The starting design is a 63-residue helical minibinder against the lysozyme inhibitor LprI-like N-terminal domain-containing protein from Enterobacterales. All structures and binding effects here are computed, not measured at the bench.

Target sequence: MRRILAVILLYSSFSHSADICHNITTSDQVASCSESKKDLADEYLNKQYSALLSKVNSAYMNDEFLKQEFVKNIKVAQRDWIKFRDSNCQLYSFQIDNKSPAYQTTFNECVAKMSEARGKELAELSGNI

Starting binder: MKEEIKEIIREIEDIELLLAYIYAKLEDNEENRKIKIAIEQIFLQFRKLKEFLRELIKEEENQ

Here is the predicted structure of the unmutated complex.
């Protein structure tokens, strides 16, 4: 019983220490948190993009021409959106010395915000199909 | 002298990271706009200061 309780407490501590965005007090934590936010938002975006393609494939399974045209248009739109995102986030970070870690940090925050919003847009599109 | 100047640049970059944290937490709205512009001006001032410090390193290397 006491040994099981000790293991549970250790897992709780590890879970808290693994959240690098929870209690930021250092510059290194700022940089690490921004990268984590970008990676999570990119994962969410990629999940929503894959779900959209899957929805189109199933909803248009009996019309191969429209299915392929819809998939093509989705891919073009996403590719163009990624180019816009990256250019926009370069503008967002423009005032920061690009040799500074703060440049990449601010860029990552911008990418995370835009990618999360885009993922919600793709989820909405999927829901309308 | 070169190494001391590099240390100052690193200290500036730590401050820039903390400012980037504040900048990211401020939503883009009318209330925060002036604060975010002030932070952007601080980034530009640090950019200019670091450019000057890097020129001093180059001058020392050429002597």
């Amino acid at each position: 019983m006491r040994r099981i309780l000790a293991v549970i407490l250790l897992y709780s501590s590890f879970s808290h220490s693994a959240d690098i965005c929870h209690n930021i007090t250092t510059s290194d934590q700022v940089a690490s948190c921004s990268e984590s936010k970008k990676d999570l938002a990119d994962e969410y975006l990629n999940k929503q993009y894959s779900a959209l393609l899957s929805k189109v494939n199933s909803a248009y399974m009996n019309d191969e021409f429209l299915k392929q045209e819809f998939v093509k248009n989705i891919k073009v739109a996403q590719r163009d959106w990624i180019k816009f995102r990256d250019s926009n986030c370069q503008l967002y970070s423009f005032q920061i010395d690009n040799k500074s870690p703060a440049y990449q940090t601010t860029f990552n925050e911008c990418v995370a915000k835009m990618s999360e919003a885009r993922g919600k847009e793709l989820a909405e599109l999927s829901g309308n199909i | 002298m070169k190494e001391e100047i590099k240390e100052i640049i690193r200290e500036i970059e730590d401050i820039e990271l903390l400012l980037a944290y504040i900048y990211a937490k401020l939503e883009d709205n009318e209330e925060n706009r002036k604060i975010k512009i002030a932070i952007e001006q601080i980034f530009l001032q640090f950019r200019k200061l670091k450019e000057f410090l890097r020129e001093l390193i180059k001058e020392e290397e050429n002597q």

The binder's first helix lies across the target's helices, with Leu17 against target Ser27, Pro101, Ala102 and Thr105. In the connecting loop, Asp28 pairs with target Lys113. The second helix follows the target's Phe94 to Asp97 stretch, presenting Arg47, Lys50 and Arg54 to the aspartate. Each design is compared with its parent, the best design so far.

E16N shortens a first-helix glutamate that hydrogen-bonds to target Ser100, and removes its charge. The result is a large predicted loss. The binder can no longer be placed reliably on the target, so there are no new contacts to read. Asparagine may be too short to reach the serine.

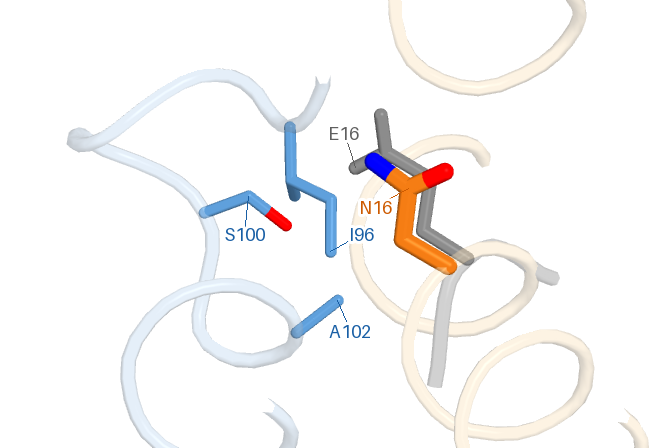
E16N laid onto the parent's pose, with the old side chain gray, the new one orange, and target Ile96, Ser100 and Ala102 blue. Only one of the repeated predictions is pictured each time, with dashes for its possible hydrogen bonds; the description keeps to bonds found in a majority of the models.

E13N+L44R alters both helices. Binder Glu13 rests on target Ser100 and Pro101, close to the similarly charged Asp97, while binder Leu44 leans on target Gln95. This design is predicted to bind more tightly and becomes the parent. Asn13 stays against the proline, and Arg44 adds a hydrogen bond to the glutamine. Relief of charge repulsion, the new bond, or both could be responsible.

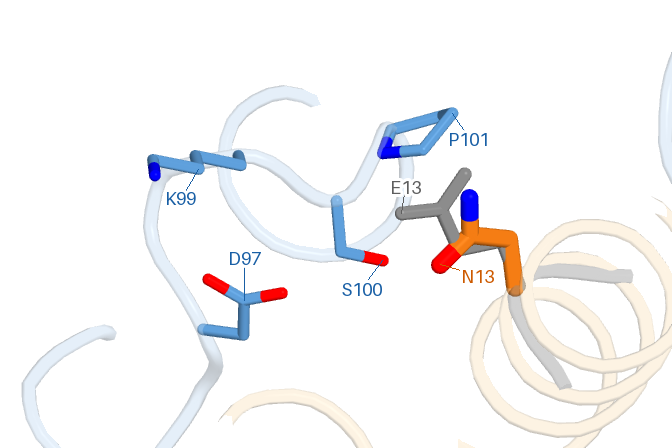
E13N beside target Asp97, Lys99, Ser100 and Pro101.

Y21R replaces a first-helix tyrosine lying against target Ile24 and Val30. The modelled interaction gets weaker, and the swap is dropped. Arginine reaches the same residues, but a flexible, charged side chain probably suits these hydrocarbon groups less well than a ring. Binder Phe43 also loses touch with target Gln95.

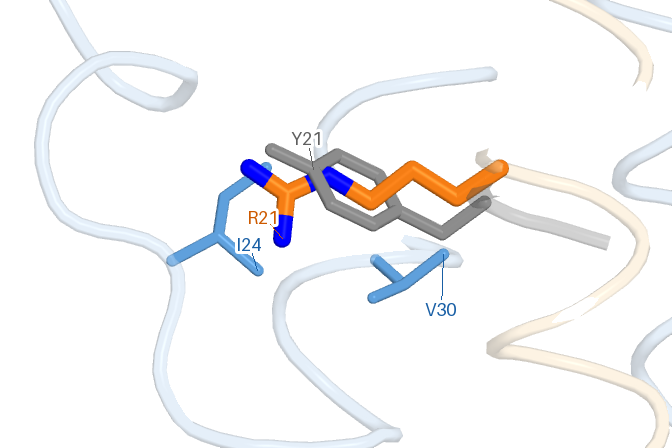
Y21R with target Ile24 and Val30.

L18W enlarges a first-helix leucine that only grazes target Ser27 and Val30. It outperforms the parent in silico and is carried forward. Trp18 spreads over target Ile24, Thr25, Thr26, Ser27 and Val30, so the broad indole likely covers surface that leucine leaves open. Nearby, binder Asn13 picks up target Ser100, while binder Asp14 sits less closely against target Ser27.

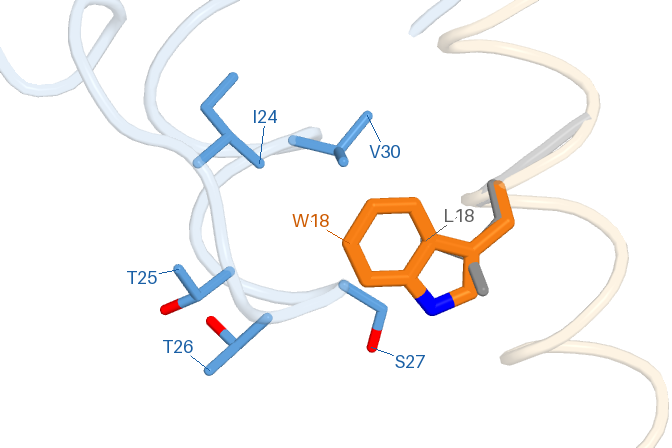
L18W with target Ile24, Thr25, Thr26, Ser27 and Val30.

Y23V+D28W changes binder Tyr23, which touches target Tyr92 and Thr106, and the loop aspartate that forms a salt bridge with target Lys113. The pair is predicted to be damaging and is set aside. Neither new side chain holds a steady contact. Valine probably lacks the reach, and tryptophan cannot replace a charge pair, though their separate costs are unknown.

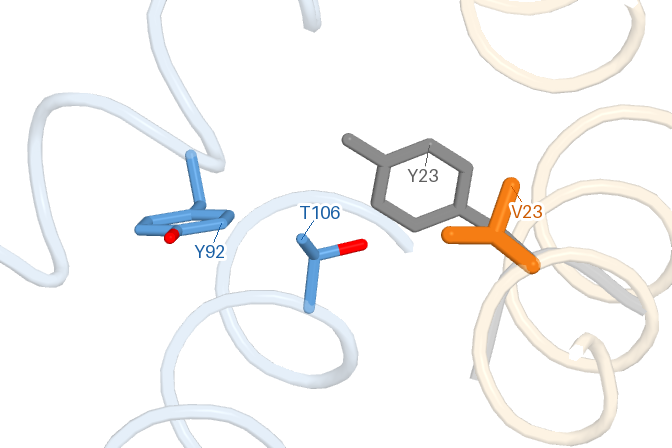
Y23V near target Tyr92 and Thr106.

In N13A+Y23D, the binder residues replaced are Asn13, against target Ser100 and Pro101, and Tyr23, against target Tyr92 and Thr106. The design is predicted to bind more weakly, so the parent stands. Ala13 only skims its neighbours, and Asp23 finds no lasting partner. Both swaps shrink the contact surface, which plausibly explains the loss.

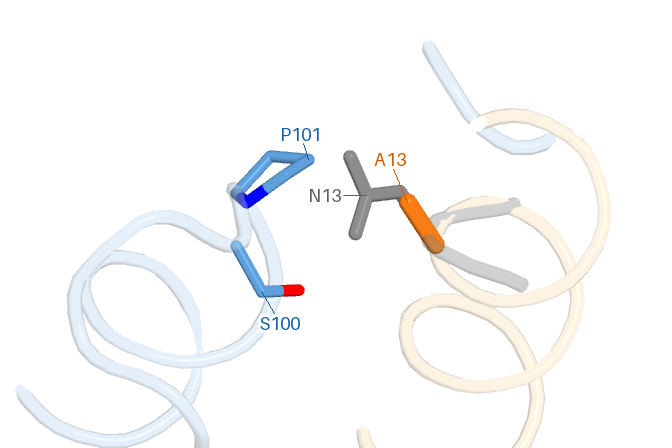
N13A next to target Ser100 and Pro101.

A20V+A24F enlarges two first-helix alanines: Ala20 sits on target Ala102 and Thr105, and Ala24 on target Glu109. The modelled interaction gets stronger, making this the new parent. Val20 extends to target Thr106, and Phe24 lies across target Thr106, Glu109 and Cys110, while binder Tyr23 gives up its contact with that threonine. The added nonpolar bulk seems to fill space along the target helix, but neither swap can be credited alone.

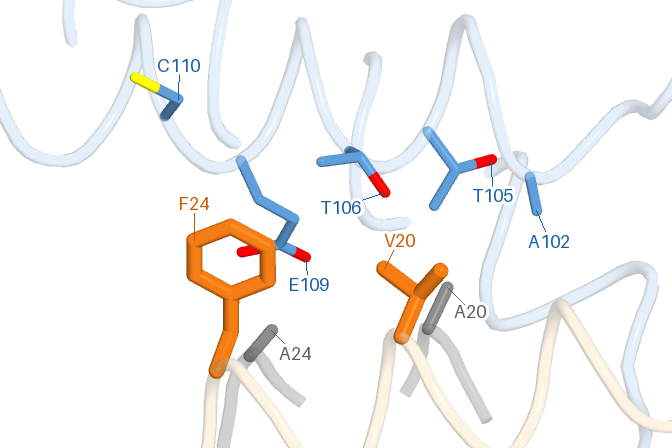
A20V+A24F facing target Ala102, Thr105, Thr106, Glu109 and Cys110.

L17F+V20I adds bulk on the same face. Binder Leu17 meets target Ser27, Pro101, Ala102 and Thr105, and binder Val20 meets target Ala102, Thr105 and Thr106. The design underperforms by a wide margin in silico and is discarded. Phe17 additionally reaches target Ala31 and Ile20 reaches target Ile96, yet binder Asn13, Tyr23 and Arg47 all lose contacts. Overfilling the centre may prop the surrounding interface apart.

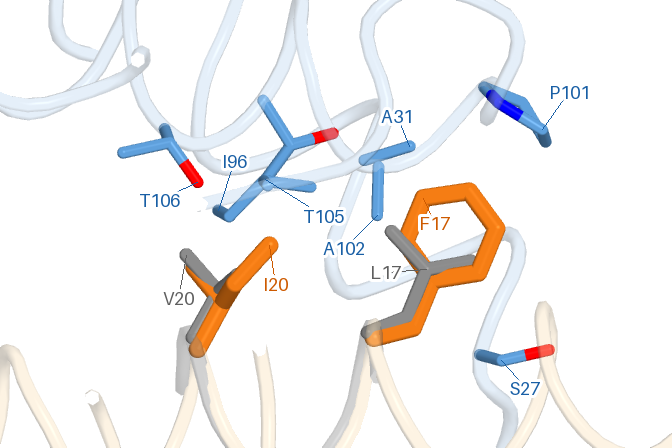
L17F+V20I among target Ser27, Ala31, Ile96, Pro101, Ala102, Thr105 and Thr106.

W18L+E40D replaces the tryptophan covering target Ile24 to Ser27 and Val30, and shortens a second-helix glutamate that brushes target Gln95. A predicted loss follows, and both swaps are dropped. Leu18 retains only target Ser27, while Asp40 remains as marginal as the glutamate. Given the earlier result for L18W alone, the missing indole is the likelier cause.

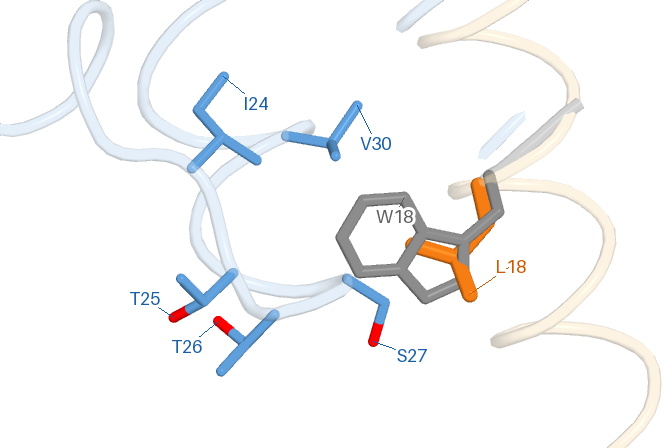
W18L with target Ile24, Thr25, Thr26, Ser27 and Val30.

E16F+R54Y puts rings in place of two charges. Binder Glu16 hydrogen-bonds to target Ser100, and binder Arg54 forms a salt bridge with target Asp97 while lying against the positive Lys99. Predicted binding is much weaker, and the parent is kept. Phe16 makes only glancing contacts, and Tyr54 keeps the lysine but loses the salt bridge. The rings apparently cannot substitute for these polar links.

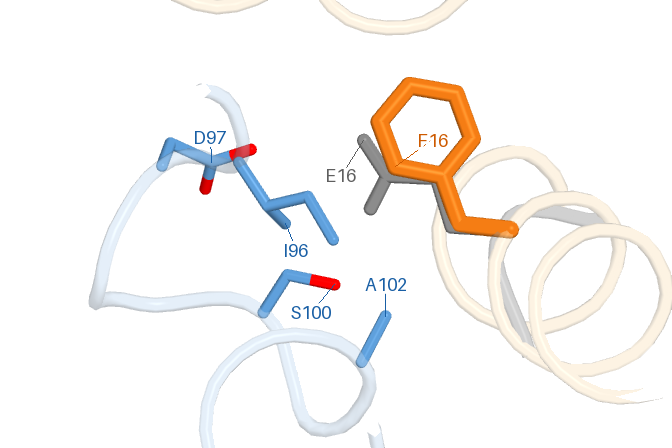
E16F near target Ile96, Asp97, Ser100 and Ala102.

V20Y places a tyrosine where the binder's valine meets target Ala102, Thr105 and Thr106. It is predicted to be severely damaging and goes no further. Tyr20 reaches target Val30 and even hydrogen-bonds to Glu109, but leaves Ala102. Binder Tyr23 also parts from target Tyr92, and the loop's salt bridge to target Lys113 breaks. The ring is probably too large for this site and shifts the binder.

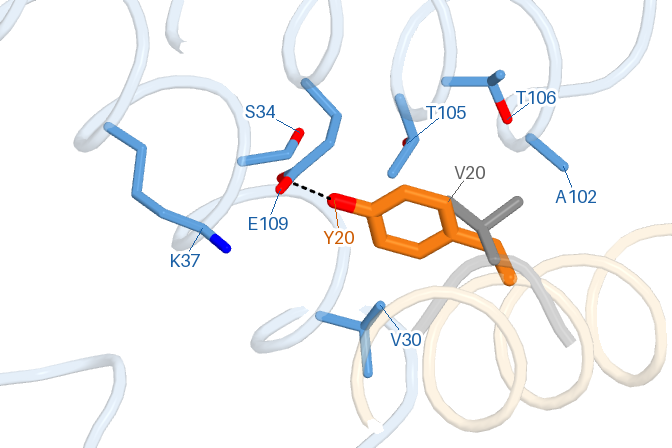
V20Y with target Val30, Ala102, Thr105, Thr106 and Glu109 among the surrounding residues.

Y21F+Y23P changes both first-helix tyrosines, Tyr21 on target Ile24 and Val30, and Tyr23 on target Tyr92. This design underperforms in silico and is not kept. Phe21 holds the old contacts and adds target Cys33 and Glu109, but Pro23 has no stable partner, and binder Asp28 loses its salt bridge. Proline may distort the helix as well as removing a ring, so the effect of Y21F itself remains open.

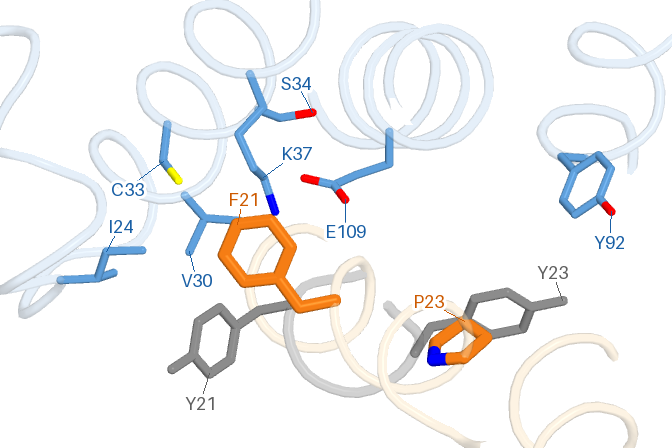
Y21F+Y23P with target residues including Ile24, Val30, Cys33, Tyr92 and Glu109.

R44K exchanges the second-helix arginine that hydrogen-bonds to target Gln95 for another positive residue. The swap is predicted to be tolerated, with essentially no change, and the parent keeps arginine. Lys44 rests against the glutamine without the hydrogen bond, suggesting that this particular bond contributes little.

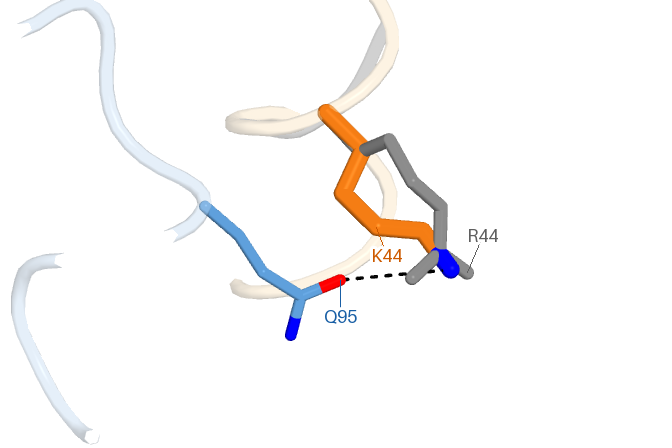
R44K beside target Gln95.

L17V+R54A trims binder Leu17, seated among target Ser27, Pro101, Ala102 and Thr105, and binder Arg54, paired with target Asp97. The modelled interaction weakens, leaving the parent in place. Val17 trades target Thr105 for Val30, and Ala54 holds no steady contact. Binder Tyr21 and Arg47 lose contacts too. The missing salt bridge and the altered central fit could each contribute.

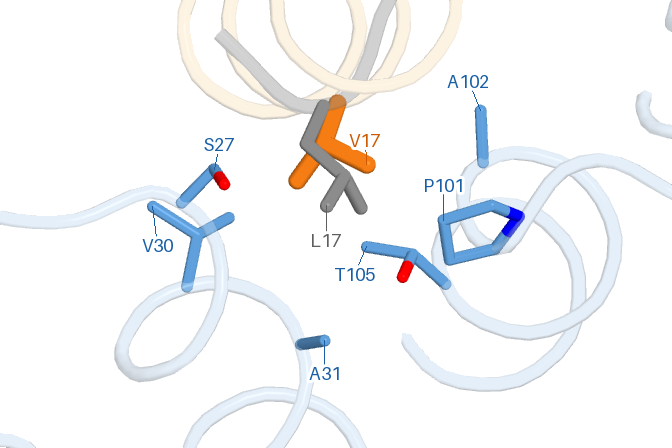
L17V among target Ser27, Val30, Ala31, Pro101, Ala102 and Thr105.

L17I+Y23N replaces that same leucine with its isomer, and the tyrosine touching target Tyr92 with asparagine. The outcome is a predicted loss, and neither swap is retained. Like valine, Ile17 gains target Val30 and loses Thr105, hinting that branching near the backbone changes the fit. Asn23 makes no lasting contact, however, which could also account for the result.

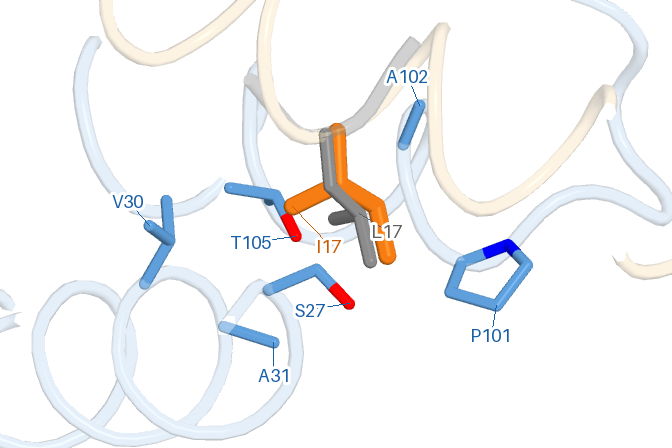
L17I among target Ser27, Val30, Ala31, Pro101, Ala102 and Thr105.

E16G removes the binder side chain that hydrogen-bonds to target Ser100. The design is predicted to bind far more weakly than the parent. Gly16 scarcely reaches target Ala102, and binder Asn13, Leu17 and Tyr23 all lose contacts. Glycine may loosen the helix, but the large loss with asparagine too suggests that the glutamate itself helps position the binder.

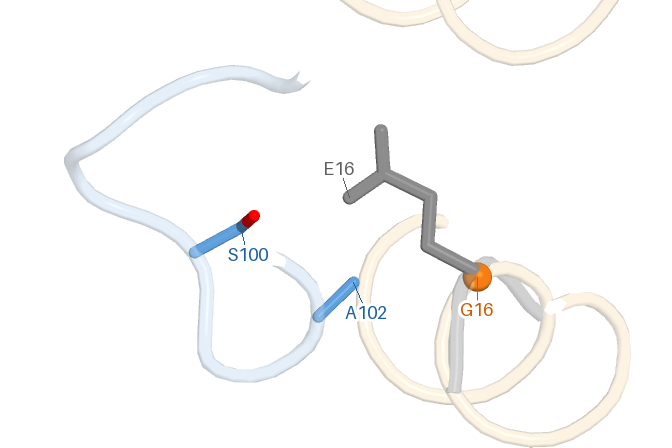
E16G near target Ser100 and Ala102.

The best design overall is E13N+L18W+A20V+A24F+L44R. It is predicted to bind much more tightly than the starting design, with a confidently modelled interface.

Final binder: MKEEIKEIIREINDIELWLVYIYFKLEDNEENRKIKIAIEQIFRQFRKLKEFLRELIKEEENQ

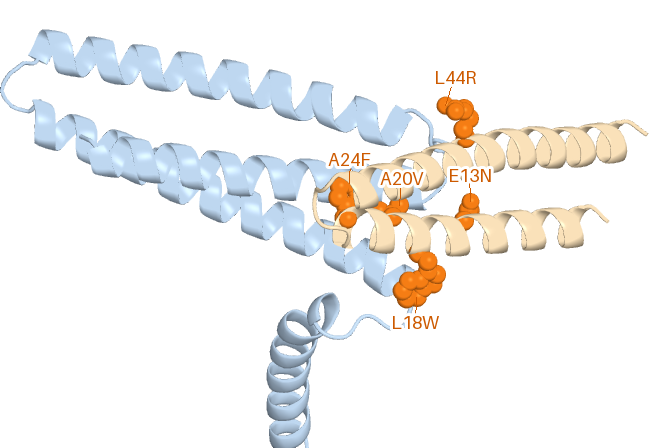
The final complex, with the target pale blue, the binder pale orange, and side chains that differ from the start as orange spheres.

For this target, the predictions favor a first helix with modest nonpolar side chains at the centre and aromatic rings around them. Binder Leu17 and Val20 fit against the target helix from Pro101 to Thr106. Beside them, binder Trp18 and Tyr21 cover the target patch around Ile24 and Val30, binder Phe24 lies over target Glu109 and Cys110, and binder Tyr23 meets target Tyr92. Single swaps support Trp18 and Tyr21, whereas the evidence for Leu17, Tyr23 and Phe24 comes from paired swaps.

At the target's Gln95 to Ser100 loop, the predictions favor polar partners: binder Glu16 for target Ser100, a neutral asparagine at binder position 13, and positive residues such as Arg54 facing target Asp97. Binder Arg47 and Lys50 also sit there but are untested, and position 44 accepts arginine or lysine. The changes to avoid in the binder are replacing Glu16, crowding positions 17 and 20 with rings, and stripping the surrounding aromatics. Designs that break the salt bridges to target Asp97 or Lys113 also fare worse in silico, and extra local contacts do not appear to pay when neighbouring ones are lost.